# Fitting a minibinder to a mixed polar and nonpolar surface

How does a small helical protein cover oily side chains without stranding the polar groups between them? This site, on a Lactobacillales protein annotated as a multidrug MFS transporter, mixes aromatic and aliphatic surfaces with histidines, an arginine and exposed backbone. Any polar group that gives up its water needs something in return.

Target sequence: MIFVTVGTHEQQFNRLIEEIDKLKEEEIITSDVFIQVGFSDYHPQFCEWKQFLSYDEMNSLMKKSDTIITHGGPATFMNVIANGKKPVVVPRRKKFGEHVNDHQLDFCKRIVQEGYDLVVIEDIKEIRKHLIPSRSTTTKSNNERFVKQFSSLIAELVE

Starting 63-residue minibinder: MTVKEKLKKLSDDELFNLMEKLEDYEKFSEYIVEYGGMDFKEFFEKVIGISEEIEELIDKYLN

Predicted starting complex, target first:
């Protein structure tokens, strides 16, 4: 299945939601799709959707989805990487009224240059090329190693 | 009540929402990438322990 999340920013992100709904309508997407639409006022007609998710609901959807499409918030796309998957990231843009600036785009580009394994989509028409699941090919094993070591230590203390 | 004590009272939902609000601040986004994947309370305790600026920013959001 495909999971799409636009975050909880107050600005609209219909550019992403409408494109995915259209690709589902056209049967270019043949798998199940779930979209967290947040404050966006376009509500999908061909995909399941919810406005807001609990953190547990989001984690469940990230674990069971083969393809995960996110906005450019690192709290979200780094969570996808931590689940061993390669996120398809669509940064919110100032020119589309999706954010007050282009910080998400600029940060995503920097993170790709630092060797993190994510796809950054600027032109929404390109997203259809990235709907086939990809294995995460991370070069940032230090962060994953730290998380695993720390989690193991906590598990030993709690029992 | 200290920032650390305020953070301990927040649910995972509230902590994730706080992360989404703070990630527009570039230094905080850098911490998410560097220390992400930790338990949220441990992550926030780590970050406030190394940055007084971020601790002050969090305090403003929690007041």
């Amino acid at each position: 299945m495909i999971f799409v999340t636009v975050g909880t920013h107050e600005q609209q992100f219909n550019r992403l939601i409408e494109e995915i709904d259209k690709l589902k309508e056209e049967e270019i997407i043949t798998s199940d799709v779930f979209i967290q639409v947040g404050f966006s006022d376009y509500h999908p007609q061909f995909c399941e959707w919810k406005q807001f998710l609990s953190y547990d609901e989001m984690n469940s959807l990230m674990k069971k989805s083969d393809t995960i499409i996110t906005h450019g918030g690192p709290a979200t796309f780094m969570n996808v990487i931590a689940n061993g998957k390669k996120p398809v990231v669509v940064p919110r843009r100032k020119k589309f009224g999706e954010h007050v600036n282009d910080h998400q785009l600029d940060f995503c580009k920097r993170i790709v240059q630092e060797g993190y394994d994510l796809v950054v989509i600027e032109d929404i028409k390109e997203i259809r090329k990235h709907l086939i699941p990809s294995r995460s090919t991370t070069t940032k094993s230090n962060n994953e190693r730290f998380v695993k070591q720390f989690s193991s230590l906590i598990a030993e203390l709690v029992e | 009540m200290t920032v650390k004590e305020k953070l301990k009272k927040l649910s995972d939902d509230e902590l994730f929402n706080l992360m989404e609000k703070l990630e527009d601040y570039e230094k905080f986004s850098e911490y998410i990438v560097e220390y992400g994947g930790m338990d949220f309370k441990e992550f926030f305790e780590k970050v406030i322990g190394i940055s007084e600026e971020i601790e002050e920013l969090i305090d403003k959001y929690l007041n």

Every structure and binding outcome here is computed, and none is measured.

On the binder's second helix, Phe16 lies against the target's Tyr55, Met58 and Ala75, while Glu20 and Glu23 supply hydrogen bonds. On its third helix, Glu26 and Glu30 pair with target Arg110, and Ile32 and Val33 cover nonpolar surface. Each trial modifies the best design so far and is judged against it.

## The central helices and the Tyr55 edge

What happens with D12V/E23M? The result is a large predicted loss. Binder Asp12 only grazes target Tyr55, but binder Glu23 rests on the target's Gly73 and Pro74 and hydrogen-bonds to the Ala75 backbone. Methionine cannot match that polar chemistry, although the variant has no reliable placement in which to check this.

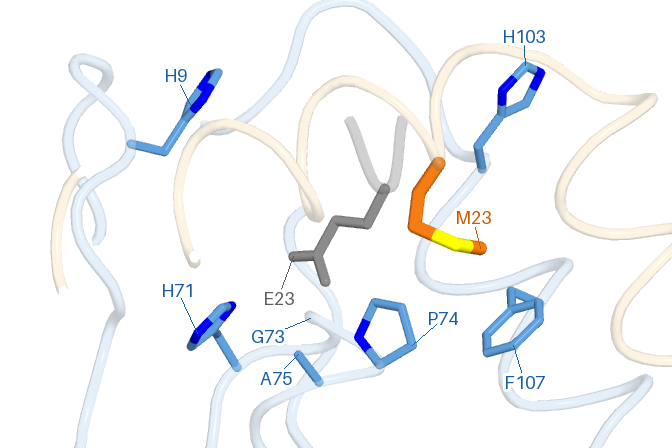
E23M, with the old side chain in gray, the new one in orange and target residues including Gly73, Pro74 and Ala75 in blue. Throughout, dashed lines are the polar contacts of just the one model drawn; some don't hold up in repeat predictions, and the text doesn't count them.

How does E23Q/E30M fare? It comes out far behind in the prediction. Binder Gln23 keeps the hydrogen bond to target Ala75, while Met30 lies against the target's Phe107 and Arg110 without the former salt bridge. Both substitutions remove a negative charge, and either could be responsible.

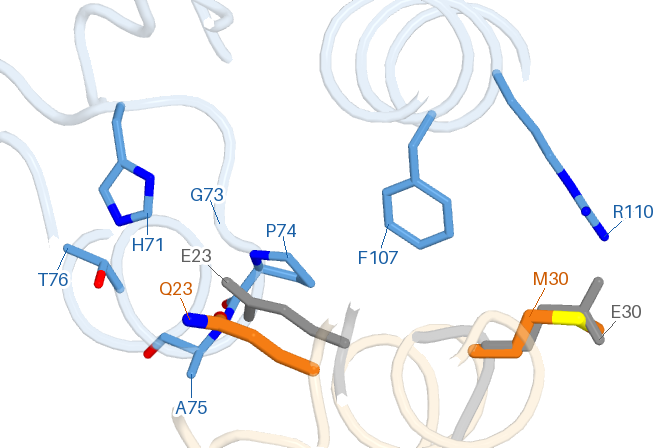
E23Q/E30M beside the target's Pro74, Ala75, Phe107 and Arg110.

What about D39S/F40P, where the binder's fourth helix begins? This pair brings a predicted gain and is carried forward. Binder Pro40 meets target Tyr55 as phenylalanine did, and Ser39 brushes that residue where aspartate had no steady contact. These small differences explain little. Serine followed by proline often starts a helix well, so the benefit may lie in the binder's own shape.

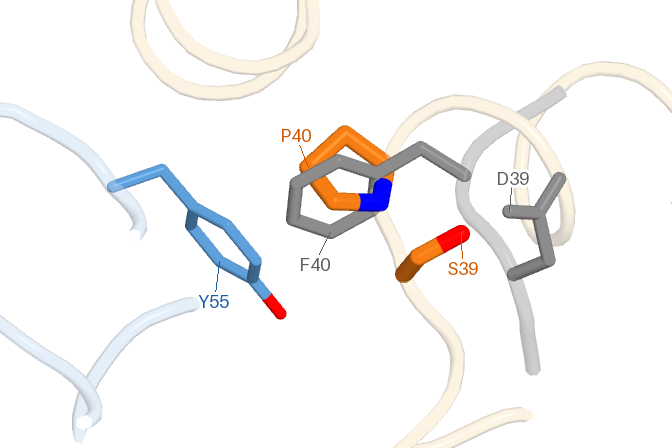
D39S/F40P next to target Tyr55.

## The nonpolar patch and its polar neighbors

Does E20S/V33F change the picture? It is predicted to destabilize the complex greatly. Binder Ser20 loses glutamate's hydrogen bonds to target Thr8 and His71. Binder Phe33 keeps valine's partners, the target's Met78, Phe107, Ile111 and Tyr116, and also reaches Phe146 and Val147. Neither this wider reach nor new hydrogen bonds elsewhere appear to compensate.

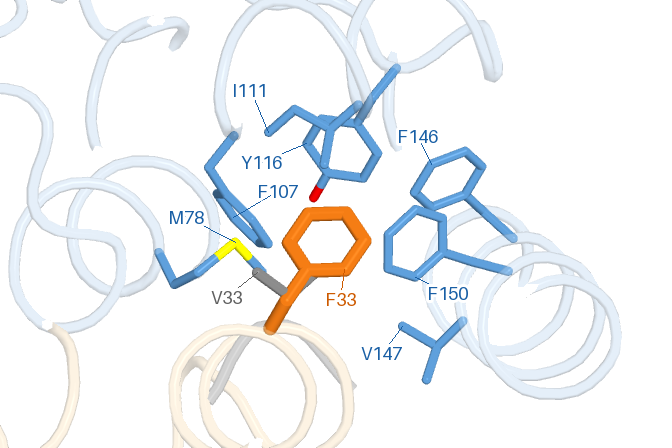
V33F among the target's Met78, Phe107, Ile111 and Phe146, with the old binder overlaid on the new pose.

Where does E23I/D24G land? It is far inferior by the score, and its position on the target is uncertain. The substitutions remove the binder side chains that hydrogen-bond to the target's Ala75 backbone and His99. Glycine may also loosen the turn between the binder's helices.

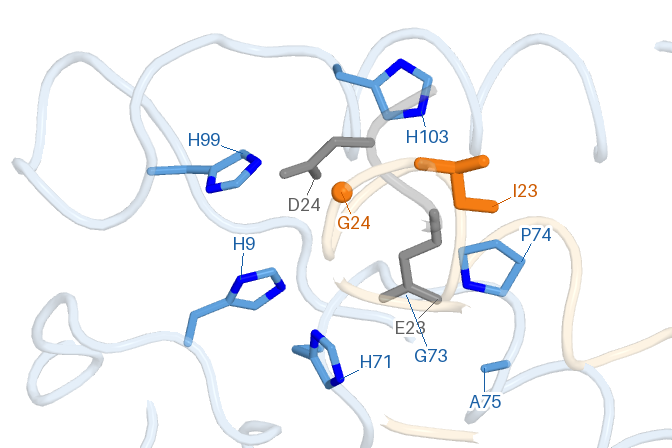
E23I/D24G overlaid on the earlier pose, near the target's Ala75, His99 and His103.

What does V33F/P40E do? The prediction shows a large loss and yields no dependable arrangement of the complex. Binder Phe33 may crowd the patch around target Met78 that valine fits, while Glu40 puts a charge where proline lay against target Tyr55. Both explanations are tentative.

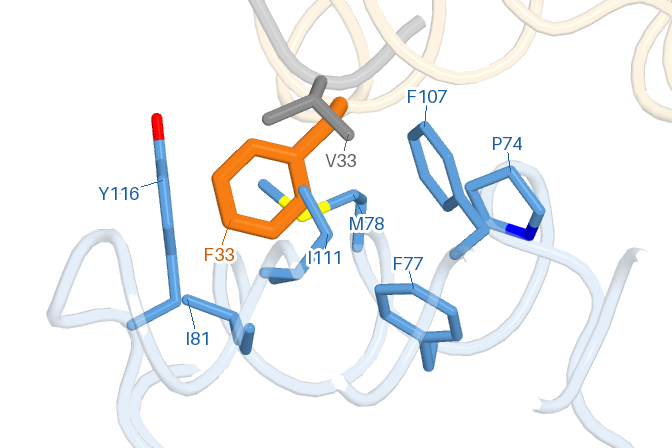
V33F overlaid on the earlier pose, among the target's Met78, Phe107, Ile111 and Tyr116.

How does the binder's loop take G37Q/S39L? The variant falls far behind in the prediction. Binder Gln37 settles against target Met78 and Ala82, which glycine only skimmed, and Leu39 touches target Tyr55 as lightly as serine did. The contacts do not explain the loss, but the loop may need glycine's flexibility or serine's ability to cap a helix.

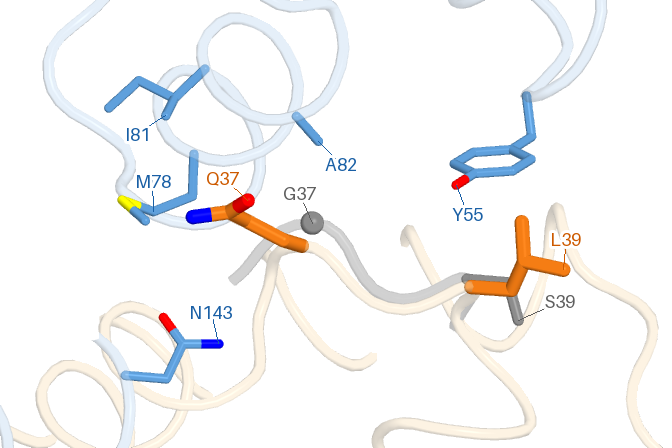
G37Q/S39L near the target's Tyr55, Met78 and Ala82, with the old binder overlaid on the new pose.

## Around the target's histidines and Phe107

What follows from E23A/E26N? A large predicted loss follows. Binder Ala23 still meets target Pro74 but gives up Gly73 and the hydrogen bond to Ala75. Binder Asn26 trades the salt bridge with target Arg110 for a hydrogen bond to His103. Further hydrogen bonds appear elsewhere, which suggests that polar contacts here are not interchangeable.

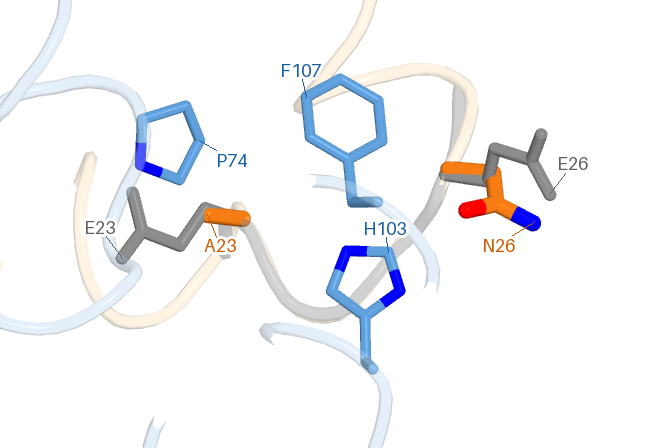
E23A/E26N by the target's Pro74, His103 and Phe107, with the old binder overlaid on the new pose.

And E20K/E26T? It is inferior by the score. Binder Lys20 loses the hydrogen bonds to target Thr8 and His71, as might be expected when an acceptor gives way to a positively charged donor. Binder Thr26, short and neutral, only skims target Arg110, so that salt bridge goes too.

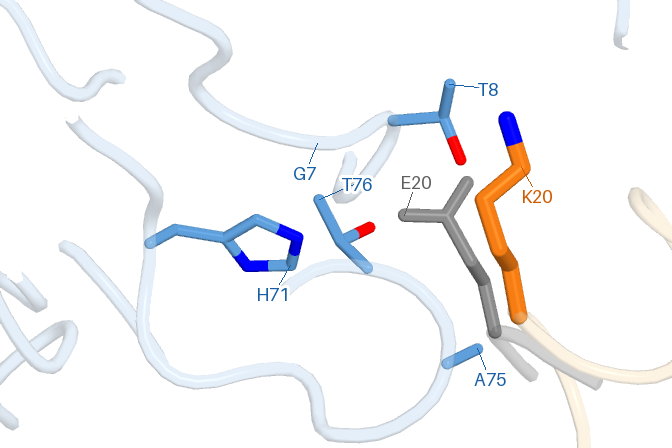
E20K near the target's Thr8, His71 and Ala75.

What is the effect of S29A/G36A? It is predicted to stabilize the complex, and both substitutions join the best design so far. Binder Ala29 sits against target Phe107 as serine did, while Ala36 turns a glancing contact with target Met78 into a snug one. Methyl groups suit these nonpolar neighbors, and alanine favors a helix at position 29, but neither substitution can be credited alone.

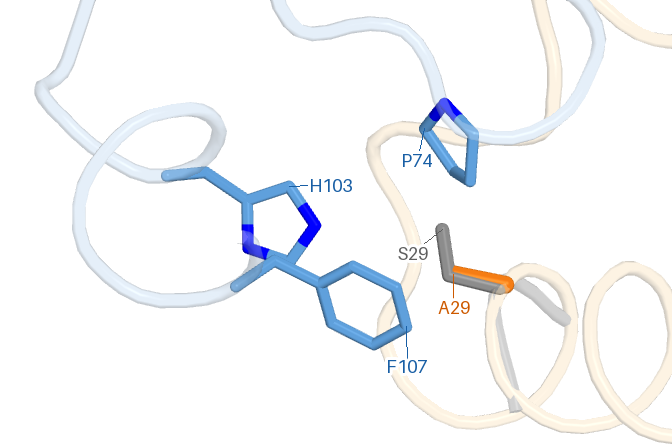
S29A beside the target's Pro74, His103 and Phe107.

How does F16S/E26Y compare? It comes out behind in the prediction. Binder Phe16 spans the target's Tyr55, Met58 and Ala75, whereas serine scarcely reaches Tyr55. Binder Tyr26 exchanges the salt bridge for faint contact with target Phe107 and Arg110, so the added ring seems to offer little.

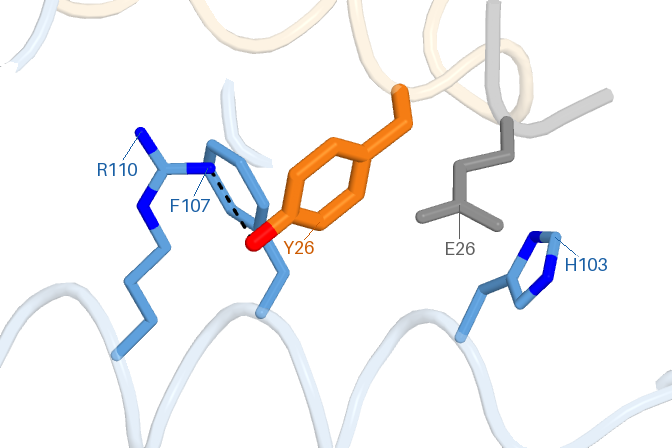
E26Y near the target's His103, Phe107 and Arg110.

## Where the third helix meets the target

What comes of E20M/E30L? The predicted loss is large. Binder Met20 gives up the hydrogen bond to target Thr8, and binder Leu30 leaves Arg110 for the target's Phe107, Phe150, Ile154 and Leu157. The binder shifts, drawing its Phe16 and Met19 off target Ala75. The new oily contacts apparently come at the expense of the existing fit.

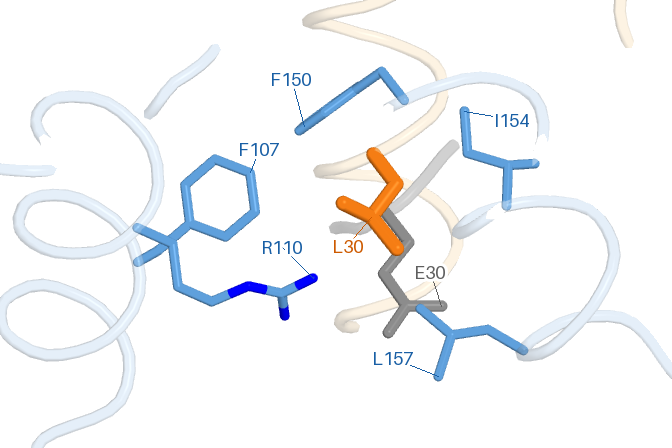
E30L with the target's Phe107, Arg110, Phe150, Ile154 and Leu157.

How does the complex respond to A29L/E34K? The pair is predicted to destabilize it. Binder Leu29 reaches target Pro74 as well as Phe107, while position 34 has no steady partner before or after. The binder moves, separating its Glu30 from target Arg110 and its Val33 from target Ile111. Leucine may be acting as a wedge.

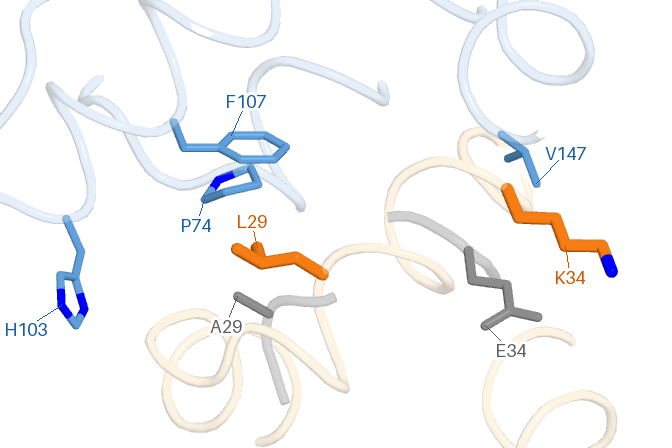
A29L/E34K with the target's Pro74, His103, Phe107 and Val147.

What about A29W/E30Q? This is a predicted loss. Binder Trp29 lies against target Phe107 and now Arg110, but Gln30 loses the salt bridge and any steady contact. Binder Val33 also parts from target Phe107, again hinting that bulk at position 29 displaces its neighbors.

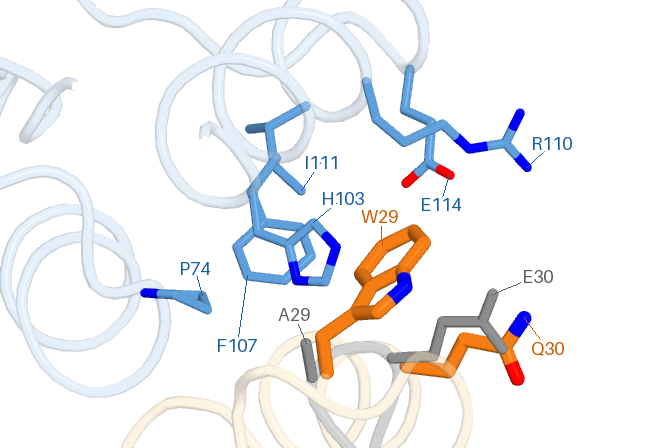
A29W/E30Q near the target's Phe107, Arg110 and Ile111.

Where does E23D/V33F stand? It is far inferior by the score. Binder Asp23 keeps both the charge and the hydrogen bond to target Ala75. Binder Phe33 leaves target Tyr116 and adds Pro74, Phe77, Phe146 and Phe150. As the binder shifts, its Met19 loses target Ala75 and its Glu30 fits less closely against target Arg110. The shorter acid, the larger ring or both could cause the movement.

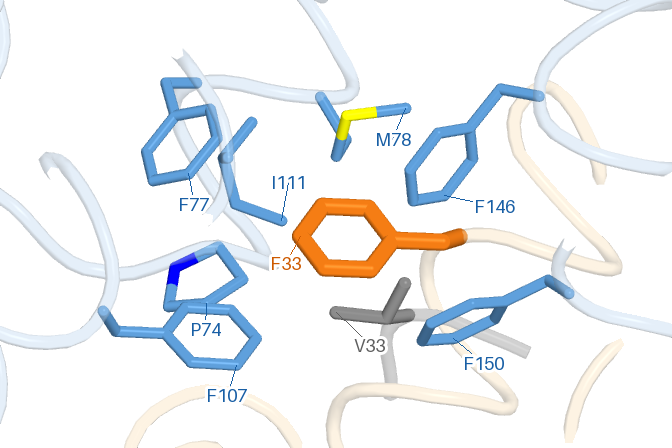
V33F among the target's Phe77, Met78, Phe107, Phe146 and Phe150.

## From Tyr55 across to Arg110

What does D12K/P40S bring? It comes out behind in the prediction. Binder Lys12 stays against target Tyr55 and adds a salt bridge to Asp56, while binder Ser40 only brushes the tyrosine. Losing proline's contact or rigidity may outweigh the new charge pair.

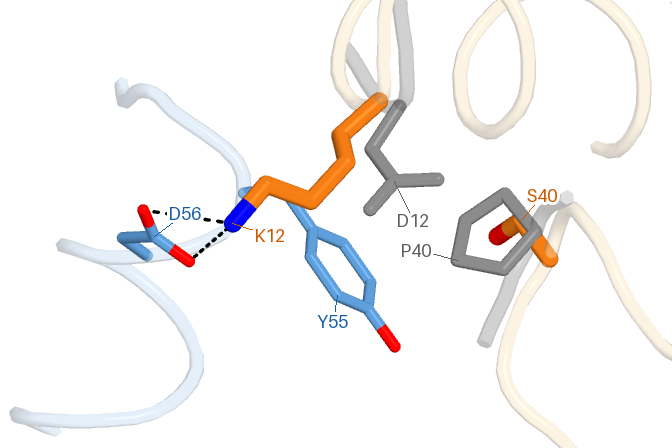
D12K/P40S beside the target's Tyr55 and Asp56.

How does I32T/V47K turn out? It is predicted to destabilize the complex substantially. Binder Thr32, smaller and more polar than isoleucine, keeps target Ala75 but loses Pro74. Binder position 47 has no steady target contact in either form, so any harm from lysine may act through the binder's fold.

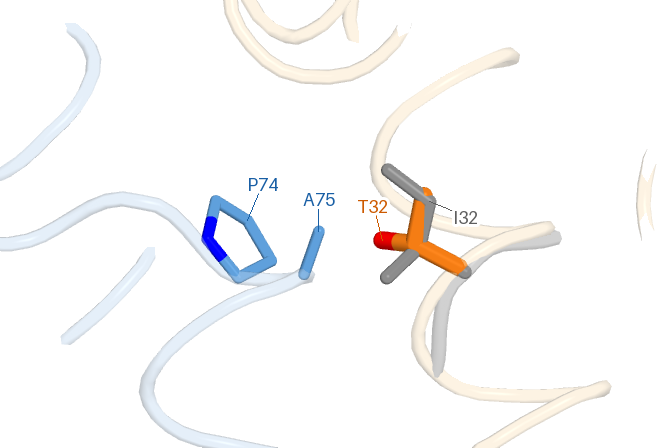
I32T next to the target's Pro74 and Ala75.

And A29S/P40R? The prediction puts it far behind. Binder Ser29 still meets target Phe107, and Arg40 still meets target Tyr55, so the contacts leave the result unexplained. Greater polarity beside these rings and a less constrained helix start are both possible causes.

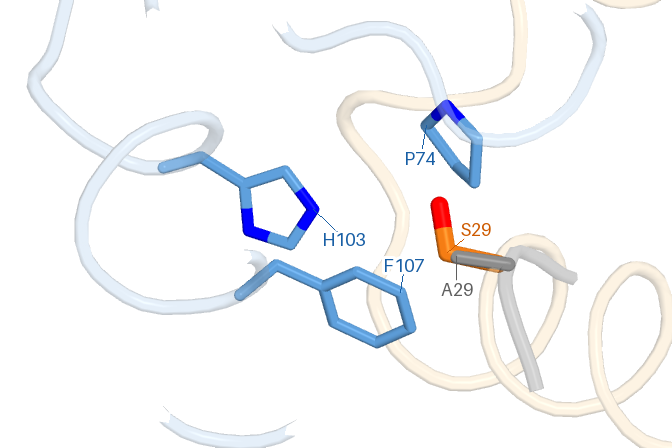
A29S beside the target's Pro74, His103 and Phe107.

What happens with E30D/P40D? It gives a large predicted loss. Binder Asp30 keeps the salt bridge to target Arg110 but no longer lies along it. Binder Asp40 stays on target Tyr55 and adds a hydrogen bond through its own backbone, while binder Phe16 loses target Ala75. Preserving a charge pair is apparently not enough when the surrounding fit changes.

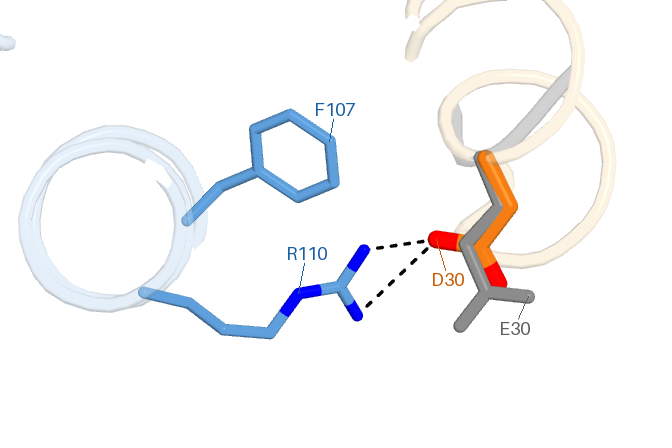
E30D with the target's Phe107 and Arg110.

## The interface as a whole

The best design overall combines D39S/F40P with S29A/G36A. It comes out far ahead of the start in the prediction, with a confidently modelled interface.

Final sequence: MTVKEKLKKLSDDELFNLMEKLEDYEKFAEYIVEYAGMSPKEFFEKVIGISEEIEELIDKYLN

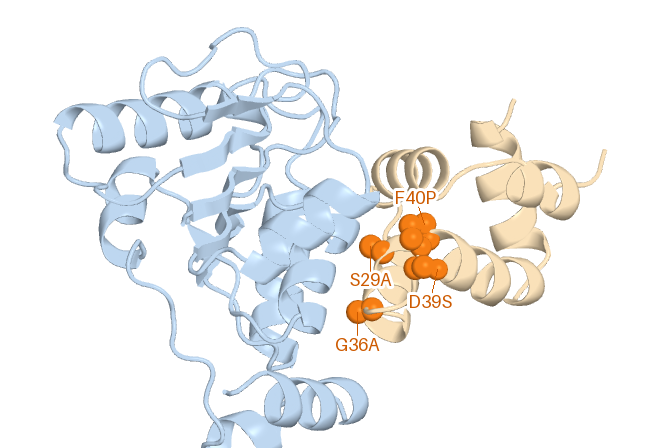
The final complex, with the target in pale blue, the binder in pale orange and side chains that differ from the start as orange spheres.

Because every substitution comes with a partner, the preferences of single positions remain inferences. For the polar part of the site, the predictions favor glutamates on the binder: Glu20 for target Thr8, Glu23 for the target's Ala75 backbone, and Glu26 and Glu30 for target Arg110. Every variant that replaces one falls behind, even with glutamine or aspartate.

For the nonpolar part, they favor side chains sized to the space. That means binder Phe16 across target Tyr55, Met58 and Ala75, binder Ile32 on target Pro74 and Ala75, and binder Val33 in the patch around target Met78 and Phe107. Small alanines suit binder positions 29 and 36, and Ser39 followed by Pro40 suits the edge beside target Tyr55.

They disfavor bulk at binder positions 29 and 33, polar or charged replacements for Pro40, and extra contacts that pull the binder out of place. In these predictions, the target wants compact nonpolar packing that leaves the binder's glutamates within reach of their partners.